Student: What chemical problem does this site pose? The target is a bacterial Roadblock/LAMTOR2 domain-containing protein, and the binder is a nanobody.

Target sequence: MEKIQQILKNLSQELPGYVAGAIVEGEEGLTVVEERKVPDIDVQISAAYSVESLKFQERIVSSLNSSDKPKFILSISNNYLIITQPINNSNFYLHIITNREKSSLGIIIALLSRYEQILNKAISDWVL

Starting nanobody: EVQLVESGGGLVQAGGSLRLSCVASGIGPDTDFMAWYRQPPGNERDWVATILDDITLYADSVKGRFTVSRDNAKNTLYLQMNSLEPEDTATYYCWDINNVIWGQGTLVTVSS

Computed backbone of the complex, before any changes:
Amino acid sequence: MEKIQQILKNLSQELPGYVAGAIVEGEEGLTVVEERKVPDIDVQISAAYSVESLKFQERIVSSLNSSDKPKFILSISNNYLIITQPINNSNFYLHIITNREKSSLGIIIALLSRYEQILNKAISDWVL
Amino acid sequence: EVQLVESGGGLVQAGGSLRLSCVASGIGPDTDFMAWYRQPPGNERDWVATILDDITLYADSVKGRFTVSRDNAKNTLYLQMNSLEPEDTATYYCWDINNVIWGQGTLVTVSS
């Protein structure tokens, strides 16, 4: 658990425009670990809704091709880029909120792809 | 297991320059995704710079003054620090992100 918290804390400092993030358990949408740069943002609420949204997207994608799966959901608001993605081979999700004007989508995707791999290993070690 | 050893710290006057090195050794170091952090006296570790493949990212406080680079043949990460200020005084740590391993740190003291 401390390793997973440390990884999220490092991500929170490195990701341009980082606002808040969470590791979320997929069964009930419960936040396991969070890191807020902006304390007023309740990342637990956004994470729970975003995991549910990804589950619906899984159903949509499956109806088009039964073996296909979504890679992530990107939500764009006036102020935020919000990304939720599965941590592969686990029942956990990475949920990240970034400031839209300070963010580069390409850099965010590159960092989150590498951090997903690191989190995958850390979660695997934790639950085994 | 990967081990990280930082070097190159020392005492320098404001406006001066230092180059830090971090040598990664052991089985499976990955210098393609590493970072520099620093811990000022009495404070928490703060991010300084990250290298991810050909992407470099910098904290706002060091942008334009510090440059992160690597030599994969030597498994070495570098931090070139120019225009040093007293607020840059800290213990500098290299961080192997993939292996989740810190080095021991190297102290940089910037005098006015």
């Amino acid at each position: 658990m401390e390793k997973i918290q440390q990884i999220l804390k490092n991500l929170s400092q490195e990701l341009p425009g980082y606002v808040a993030g969470a590791i979320v358990e997929g069964e009930e949408g419960l936040t396991v670990v969070e890191e807020r740069k902006v304390p007023d943002i309740d990342v637990q609420i956004s994470a729970a809704y975003s995991v549910e949204s990804l589950k619906f997207q899984e159903r949509i994608v499956s109806s088009l091709n039964s073996s296909d799966k979504p890679k992530f959901i990107l939500s764009i608001s006036n102020n935020y880029l919000i990304i939720t993605q599965p941590i592969n081979n686990s029942n956990f999700y990475l949920h990240i909120i970034t400031n839209r004007e300070k963010s580069s989508l390409g850099i965010i995707i590159a960092l989150l792809s590498r951090y997903e791999q690191i989190l995958n290993k850390a979660i695997s070690d934790w639950v085994l | 297991e990967v081990q990280l050893v930082e070097s190159g710290g020392g005492l320098v006057q404001a406006g001066g320059s230092l180059r830090l090195s971090c040598v990664a050794s052991g089985i499976g170091p990955d210098t393609d995704f590493m970072a520099w952090y620093r811990q000022p006296p009495g404070n928490e570790r703060d991010w300084v710079a990250t290298i991810l493949d050909d992407i470099t990212l910098y904290a706002d406080s060091v942008k334009g003054r510090f440059t992160v680079s690597r030599d994969n043949a030597k498994n070495t990460l570098y931090l070139q620090m120019n225009s040093l200020e007293p607020e840059d005084t800290a213990t500098y740590y290299c961080w192997d992100i993939n292996n989740v391993i810190w080095g021991q740190g190297t102290l940089v003291t910037v005098s006015s």

Tutor: The site is mostly helical and mixes greasy side chains with charged and polar ones, so a binder must cover the former without stranding the latter. All structures here are model-generated, and the binding effects are predicted from them rather than measured. Numbering runs sequentially along each chain, with no antibody scheme.

The target offers hydrophobic I7, I107, A110, L111, Y115 and I118, alongside K9, N10, Q13, E14 and R114. At the start, the nanobody's framework meets the target's K9, N10, Q13 and E14, while its CDR loops cover the hydrophobic patch and R114. Each trial changes the nanobody and is compared with the working design, the best so far.

Student: What do L52->W in CDR2 and V100->E in CDR3 do?

Tutor: The variant is far less likely to bind, by the model. L52 lies against the target's A110, L111 and R114, and V100 against its K3 and I7. The variant has no reliable placement, so crowding by tryptophan, or a charge beside hydrophobic surface, are only guesses.

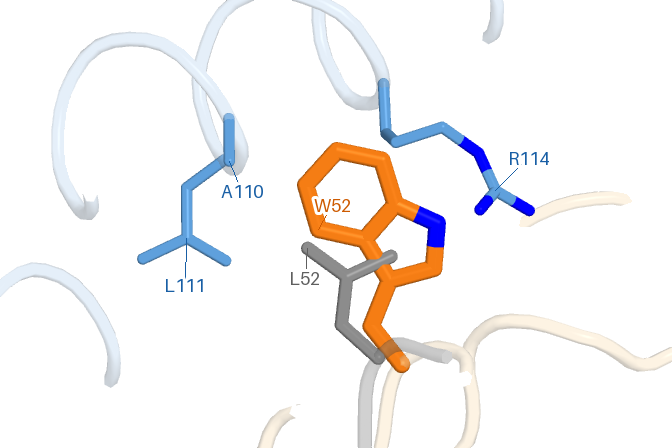
L52->W near target A110, L111 and R114, with the variant laid onto the earlier pose; the old side chain is gray, the new one orange and target residues blue. These views use one predicted model apiece and draw its polar contacts as dashes; some don't hold up in repeat predictions, and the text doesn't count them.

Student: How about F33->Q in CDR1 with W95->L in CDR3?

Tutor: Predicted binding is much weaker. F33 covers the target's L111, R114, Y115 and I118, and W95 rests on its N10. With both aromatics gone, the model settles on no convincing arrangement, and the pair can't tell us which loss matters.

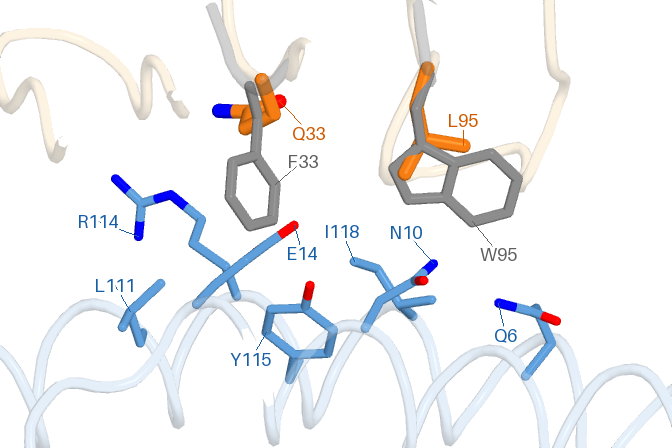
F33->Q and W95->L with target Q6, N10, E14, L111, R114, Y115 and I118.

Student: And T31->L alone, in CDR1?

Tutor: Predicted binding is essentially unchanged. Neither side chain keeps hold of the target, so the extra hydrophobic surface has no partner. Nearby F33 slips off the target's I118 at no evident cost. We still have the starting design.

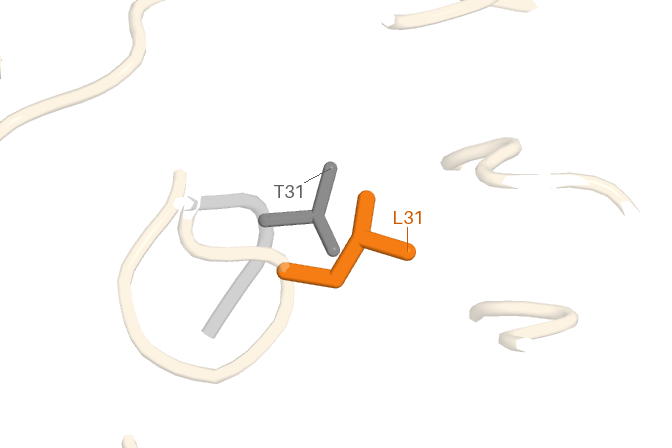
T31->L, with no target residue close enough to draw.

Student: What happens with F33->S and, in CDR3, N98->D?

Tutor: This variant is predicted to bind more tightly. S33 trades the ring's broad packing for a hydrogen bond to the target's R114, and D98 forms a salt bridge with that arginine, which N98 only grazes. Elsewhere, W95 gains a hydrogen bond to target Y115, Y37 packs against target E14, and V100 replaces I97 against target I118. Polar partners plausibly suit the arginine, though neither change can take sole credit. Both enter the working design.

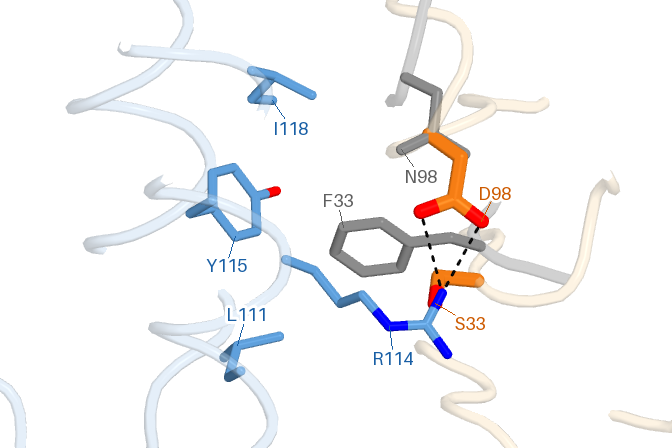
F33->S and N98->D with target L111, R114, Y115 and I118.

Student: From there, what does W95->H do?

Tutor: It makes binding far less likely, by the model. Histidine hydrogen-bonds to the target's N10 instead of Y115. Meanwhile Y37 loses its bond to the backbone of target N10 and its packing on E14, and D53 loses its salt bridge to target R114. I infer that the larger ring supports the surrounding interface.

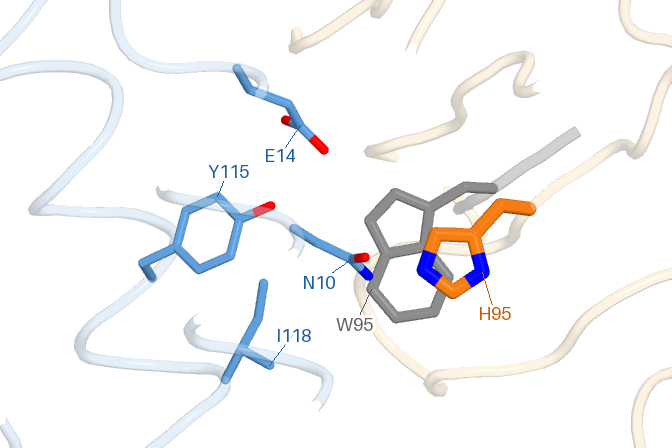
W95->H with target N10, E14, Y115 and I118.

Student: What about P29->A and S33->G, both in CDR1?

Tutor: The model expects about the same binding, so neither is kept. Position 29 has no lasting target contact either way. Glycine gives up serine's hydrogen bond and only brushes the target's R114, suggesting that this bond is dispensable.

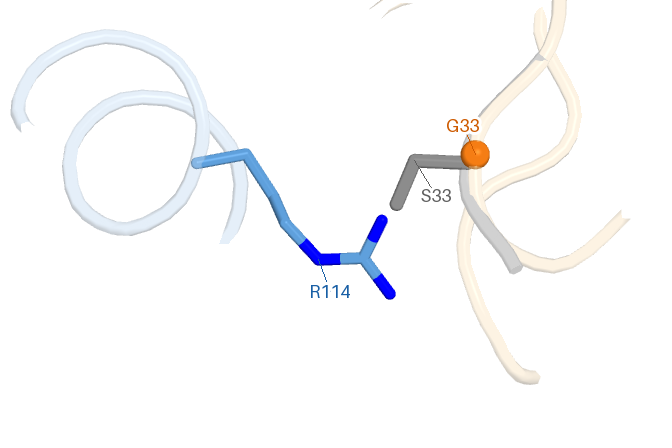
S33->G beside target R114.

Student: Suppose CDR2 takes T50->H and L52->K?

Tutor: The pair is predicted to bind far more weakly. T50 hydrogen-bonds to the target's E14, and L52 covers its A110, L111 and R114; the variant finds no dependable pose. Lysine would bring positive charge near that arginine, and histidine may not fit in threonine's place. Either could be responsible.

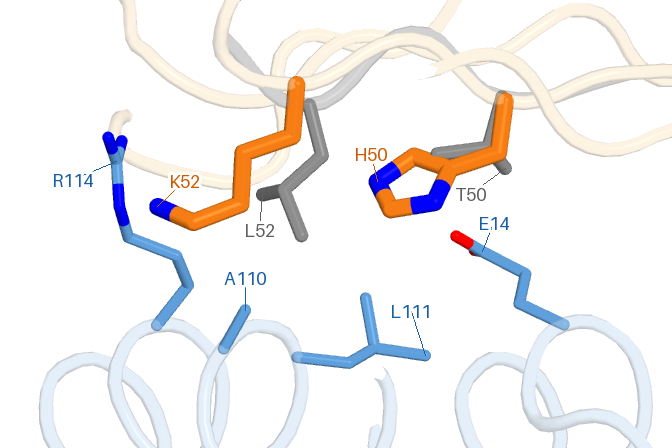
T50->H and L52->K, laid onto the earlier pose, with target E14, A110, L111 and R114.

Student: How do I97->V and D98->S fare in CDR3?

Tutor: They leave the nanobody less likely to bind, by the model. Valine keeps isoleucine's contact with the target's Y115 and adds I118, but serine cannot replace aspartate's salt bridge to target R114. D30 picks up a bridge to that arginine, while W95 loses its bond to Y115. Removing the charge at 98 is a plausible cause.

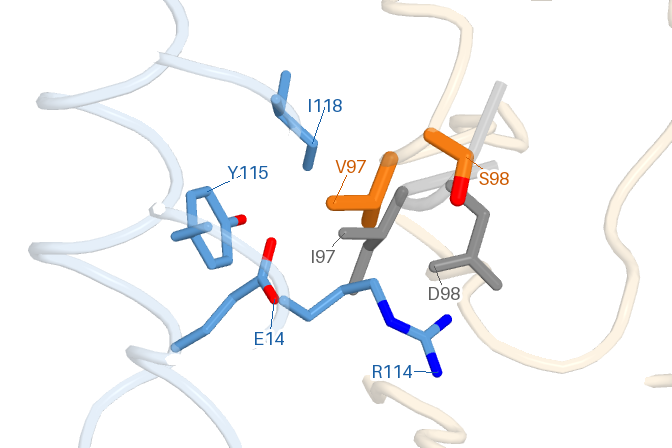
I97->V and D98->S with target E14, R114, Y115 and I118.

Student: And W95->S?

Tutor: Predicted binding drops sharply. Tryptophan's hydrogen bond to the target's Y115 goes, and no trustworthy pose remains. Serine can hydrogen-bond too, but it fills very little of the indole's space, so size and shape probably matter here.

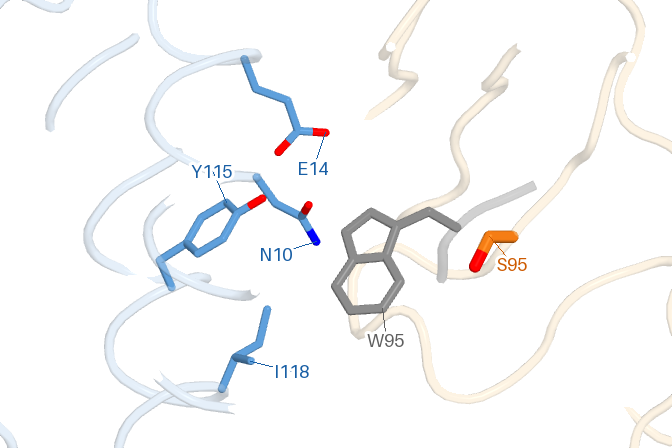
W95->S with target N10, E14, Y115 and I118.

Student: What if T31->L is paired with T56->L in CDR2?

Tutor: Together they are predicted to bind more tightly, and both join the working design. Neither position holds a steady target contact before or after, but neighbouring I55 now packs against the target's I107. T31->L alone was neutral in the starting design, which hints that L56 helps arrange CDR2. Its effect is never isolated, though.

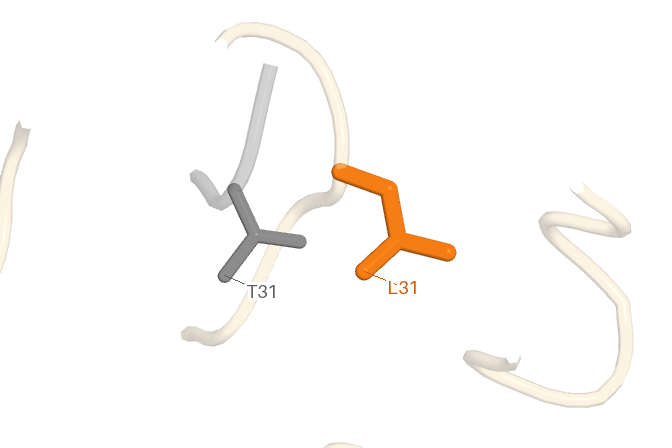
T31->L, with no target residue near enough to show.

Student: What comes of S33->E with L52->P?

Tutor: By the model, binding becomes much less likely. S33 bonds to the target's R114 and L52 covers its A110 and L111, but the variant cannot be placed with confidence. Proline may distort CDR2, or glutamate may fit poorly despite a charge that complements arginine.

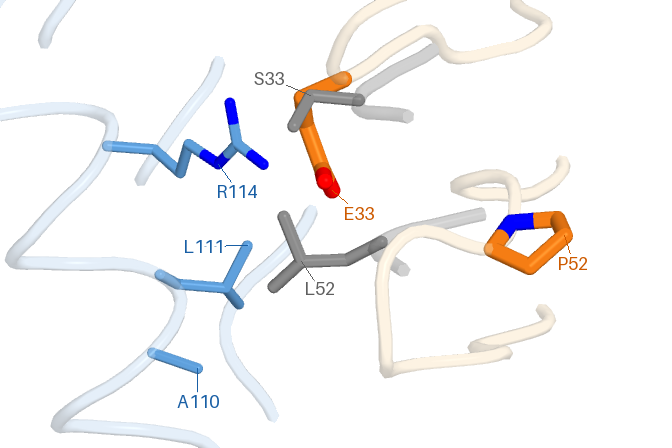
S33->E and L52->P with target A110, L111 and R114.

Student: And L52->V by itself?

Tutor: It is predicted to bind about as well, so leucine stays. Valine covers the same target residues, A110 and L111, suggesting that a smaller aliphatic group suffices. T50 gains packing on target E14, and W95 loses its bond to target Y115. That bond alone therefore seems unlikely to explain tryptophan's value.

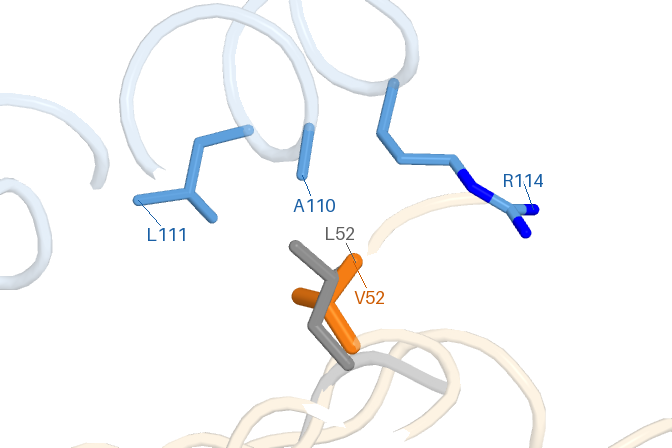
L52->V with target A110, L111 and R114.

Student: What about S33->T with D98->S?

Tutor: The prediction is weaker binding. Threonine touches the target's R114 without serine's hydrogen bond, S98 loses aspartate's packing and salt bridge there, and W95 again lets go of target Y115. Both trials containing D98->S lose ground, which supports an acid at 98, although each includes another change.

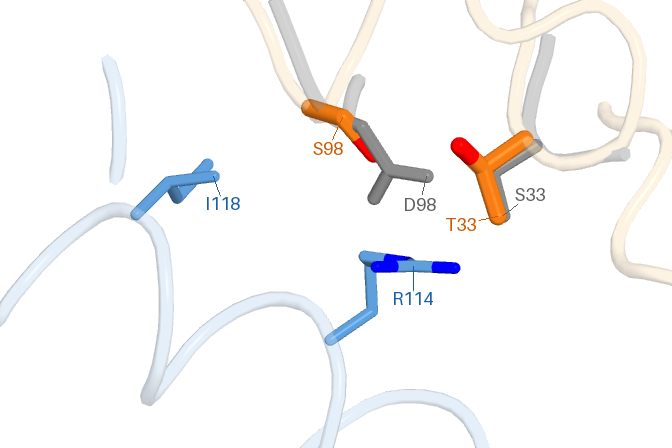
S33->T and D98->S with target R114 and I118.

Student: How does the model treat D53->E in CDR2 with V100->M?

Tutor: It predicts no real difference, and neither is carried forward. Glutamate preserves the salt bridge to the target's R114, so either acid appears to reach. Methionine keeps valine's contacts with target I7 and I118 and swaps K3 for K121, while W95 loses its packing on target N10.

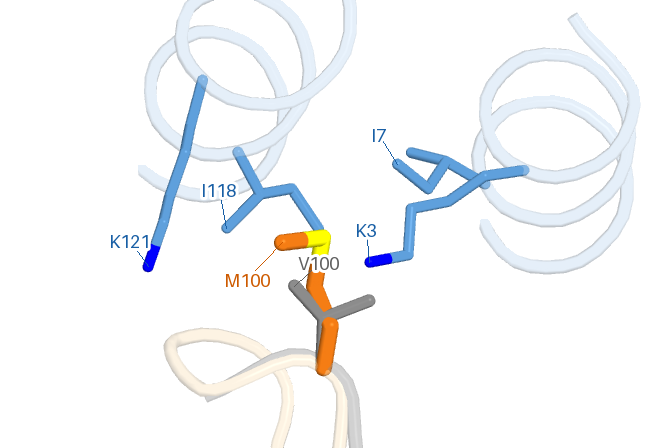
V100->M with target K3, I7, I118 and K121.

Student: And V100->A?

Tutor: This one is more likely to bind, by the model, and A100 goes into the working design. Alanine gives up the target's K3 and I7 but keeps I118, and I97 gains packing against target R114. Perhaps CDR3 settles better this way. Since the methionine variant held its ground, though, size alone is an incomplete explanation.

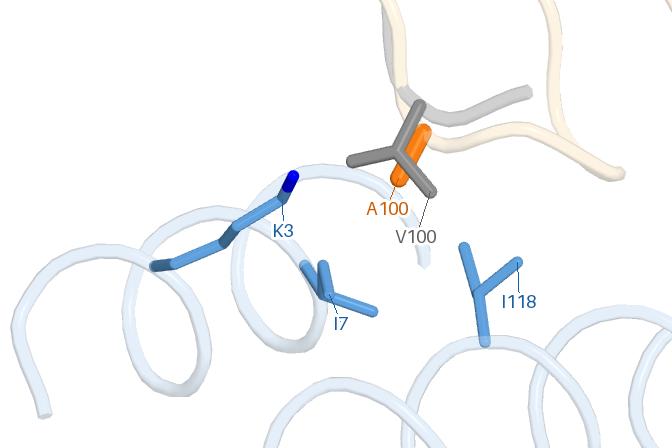
V100->A with target K3, I7 and I118.

Student: What does L52->R do?

Tutor: It is predicted to bind much more weakly. Arginine hydrogen-bonds to the target's S113 and the backbone of A110, and packs against A110 and R114. However, it loses leucine's contact with target L111 and sets a positive charge close to R114. Repulsion and lost hydrophobic cover probably outweigh the new bonds.

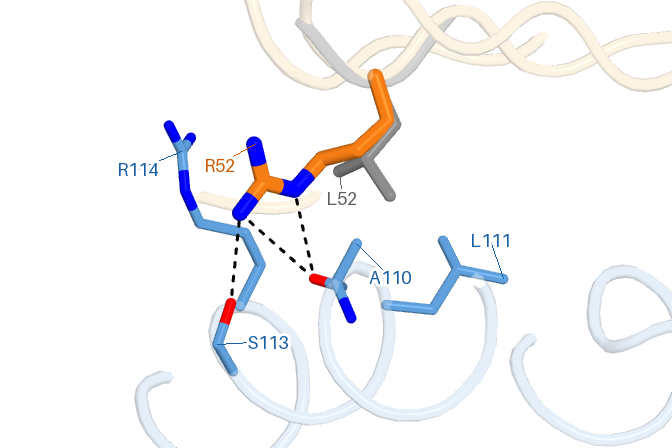
L52->R with target A110, L111, S113 and R114.

Student: What about I55->L in CDR2 together with W95->H?

Tutor: Binding is far less likely, by the model. Leucine keeps isoleucine's contact with the target's I107, but histidine scarcely reaches target N10 and makes no bond to Y115. S33 and I97 stop packing on target R114, and I97 replaces A100 against target I118. W95->H was already damaging alone, so it is the likelier cause.

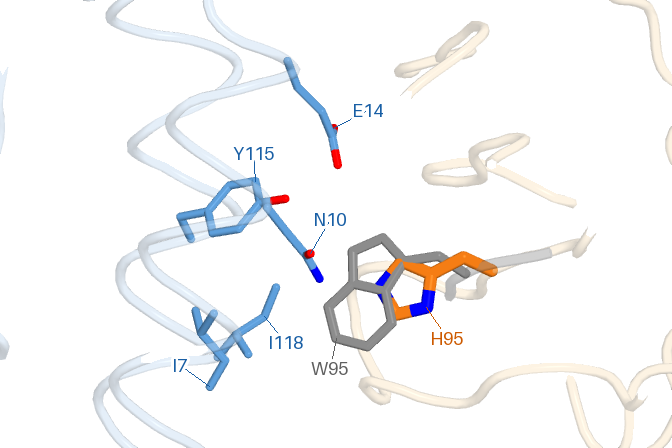
W95->H with target I7, N10, E14, Y115 and I118.

Student: And I97->V with A100->L?

Tutor: Here the model predicts much weaker binding. Leucine reaches the target's K3 and I7 as well as I118, while V97 keeps target Y115 but loses R114. The hydrogen bonds from S33 to R114 and W95 to Y115 disappear, as does framework W102's packing on target N10. The pair may shift CDR3 unfavorably, but I can't divide the blame.

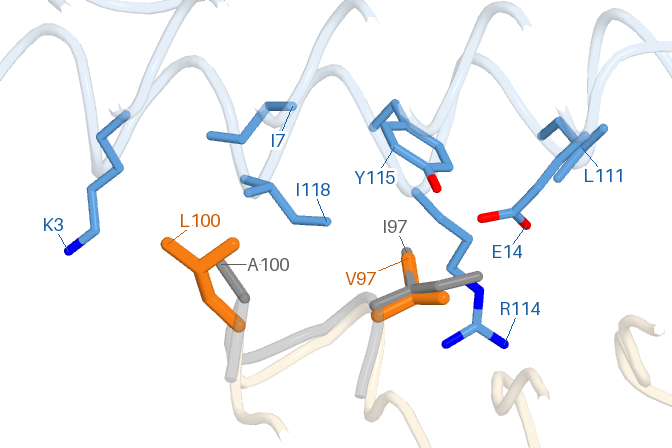
I97->V and A100->L with target K3, I7, E14, L111, R114, Y115 and I118.

Student: What happens with S33->N and I55->Y?

Tutor: Predicted binding stays level, so neither is adopted. Asparagine packs on the target's R114 without serine's hydrogen bond, and tyrosine takes over isoleucine's contact with target I107. R45 gains a backbone bond to target Q13, while D53 and I97 lose their hold on R114 and L57 leaves target P16. These contacts don't explain why the balance is even.

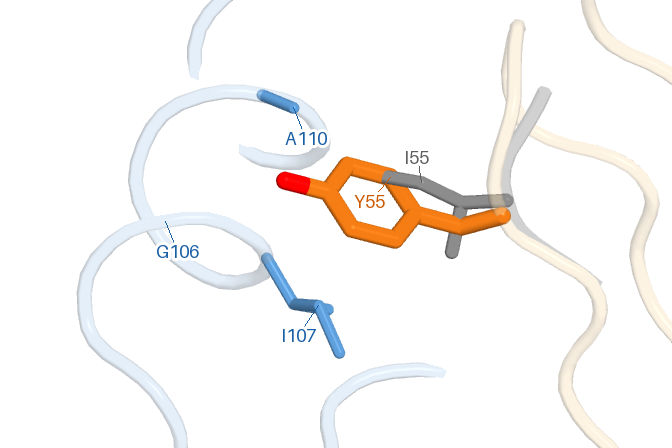
I55->Y with target G106, I107 and A110.

Student: Which design comes out best overall?

Tutor: The working design carrying T31->L, F33->S, T56->L, N98->D and V100->A. It is predicted to bind far more tightly than the start, and its modelled interface is confident.

Final nanobody: EVQLVESGGGLVQAGGSLRLSCVASGIGPDLDSMAWYRQPPGNERDWVATILDDILLYADSVKGRFTVSRDNAKNTLYLQMNSLEPEDTATYYCWDIDNAIWGQGTLVTVSS

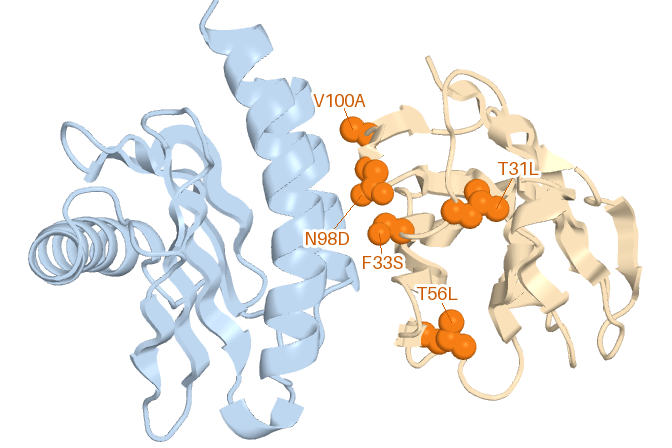
The final complex, with the target pale blue, the binder pale orange and side chains that differ from the start as orange spheres.

Student: So what does this target want from a binder?

Tutor: The predictions favor acidic partners for its R114, supplied by D98 and an acid at 53, with a small neutral residue such as serine at 33. They favor tryptophan at 95, against target N10 and Y115, and leucine or valine at 52, over target A110 and L111. Alanine does best at 100, touching target I118, with I97 beside target R114 and Y115. Hydrophobic I55 and L57 cover target I107, and the leucines at 31 and 56 help as a pair, apparently indirectly.

The binder's Y37, E44, W47 and T50 meet the target's polar stretch of K9, N10, Q13 and E14, though none is tested alone.

The predictions argue most clearly against replacing W95 with something smaller or putting positive charge at 52. With less certainty, because the changes come in pairs, they also disfavor removing the acid at 98, tryptophan or proline at 52, and leucine or glutamate at 100.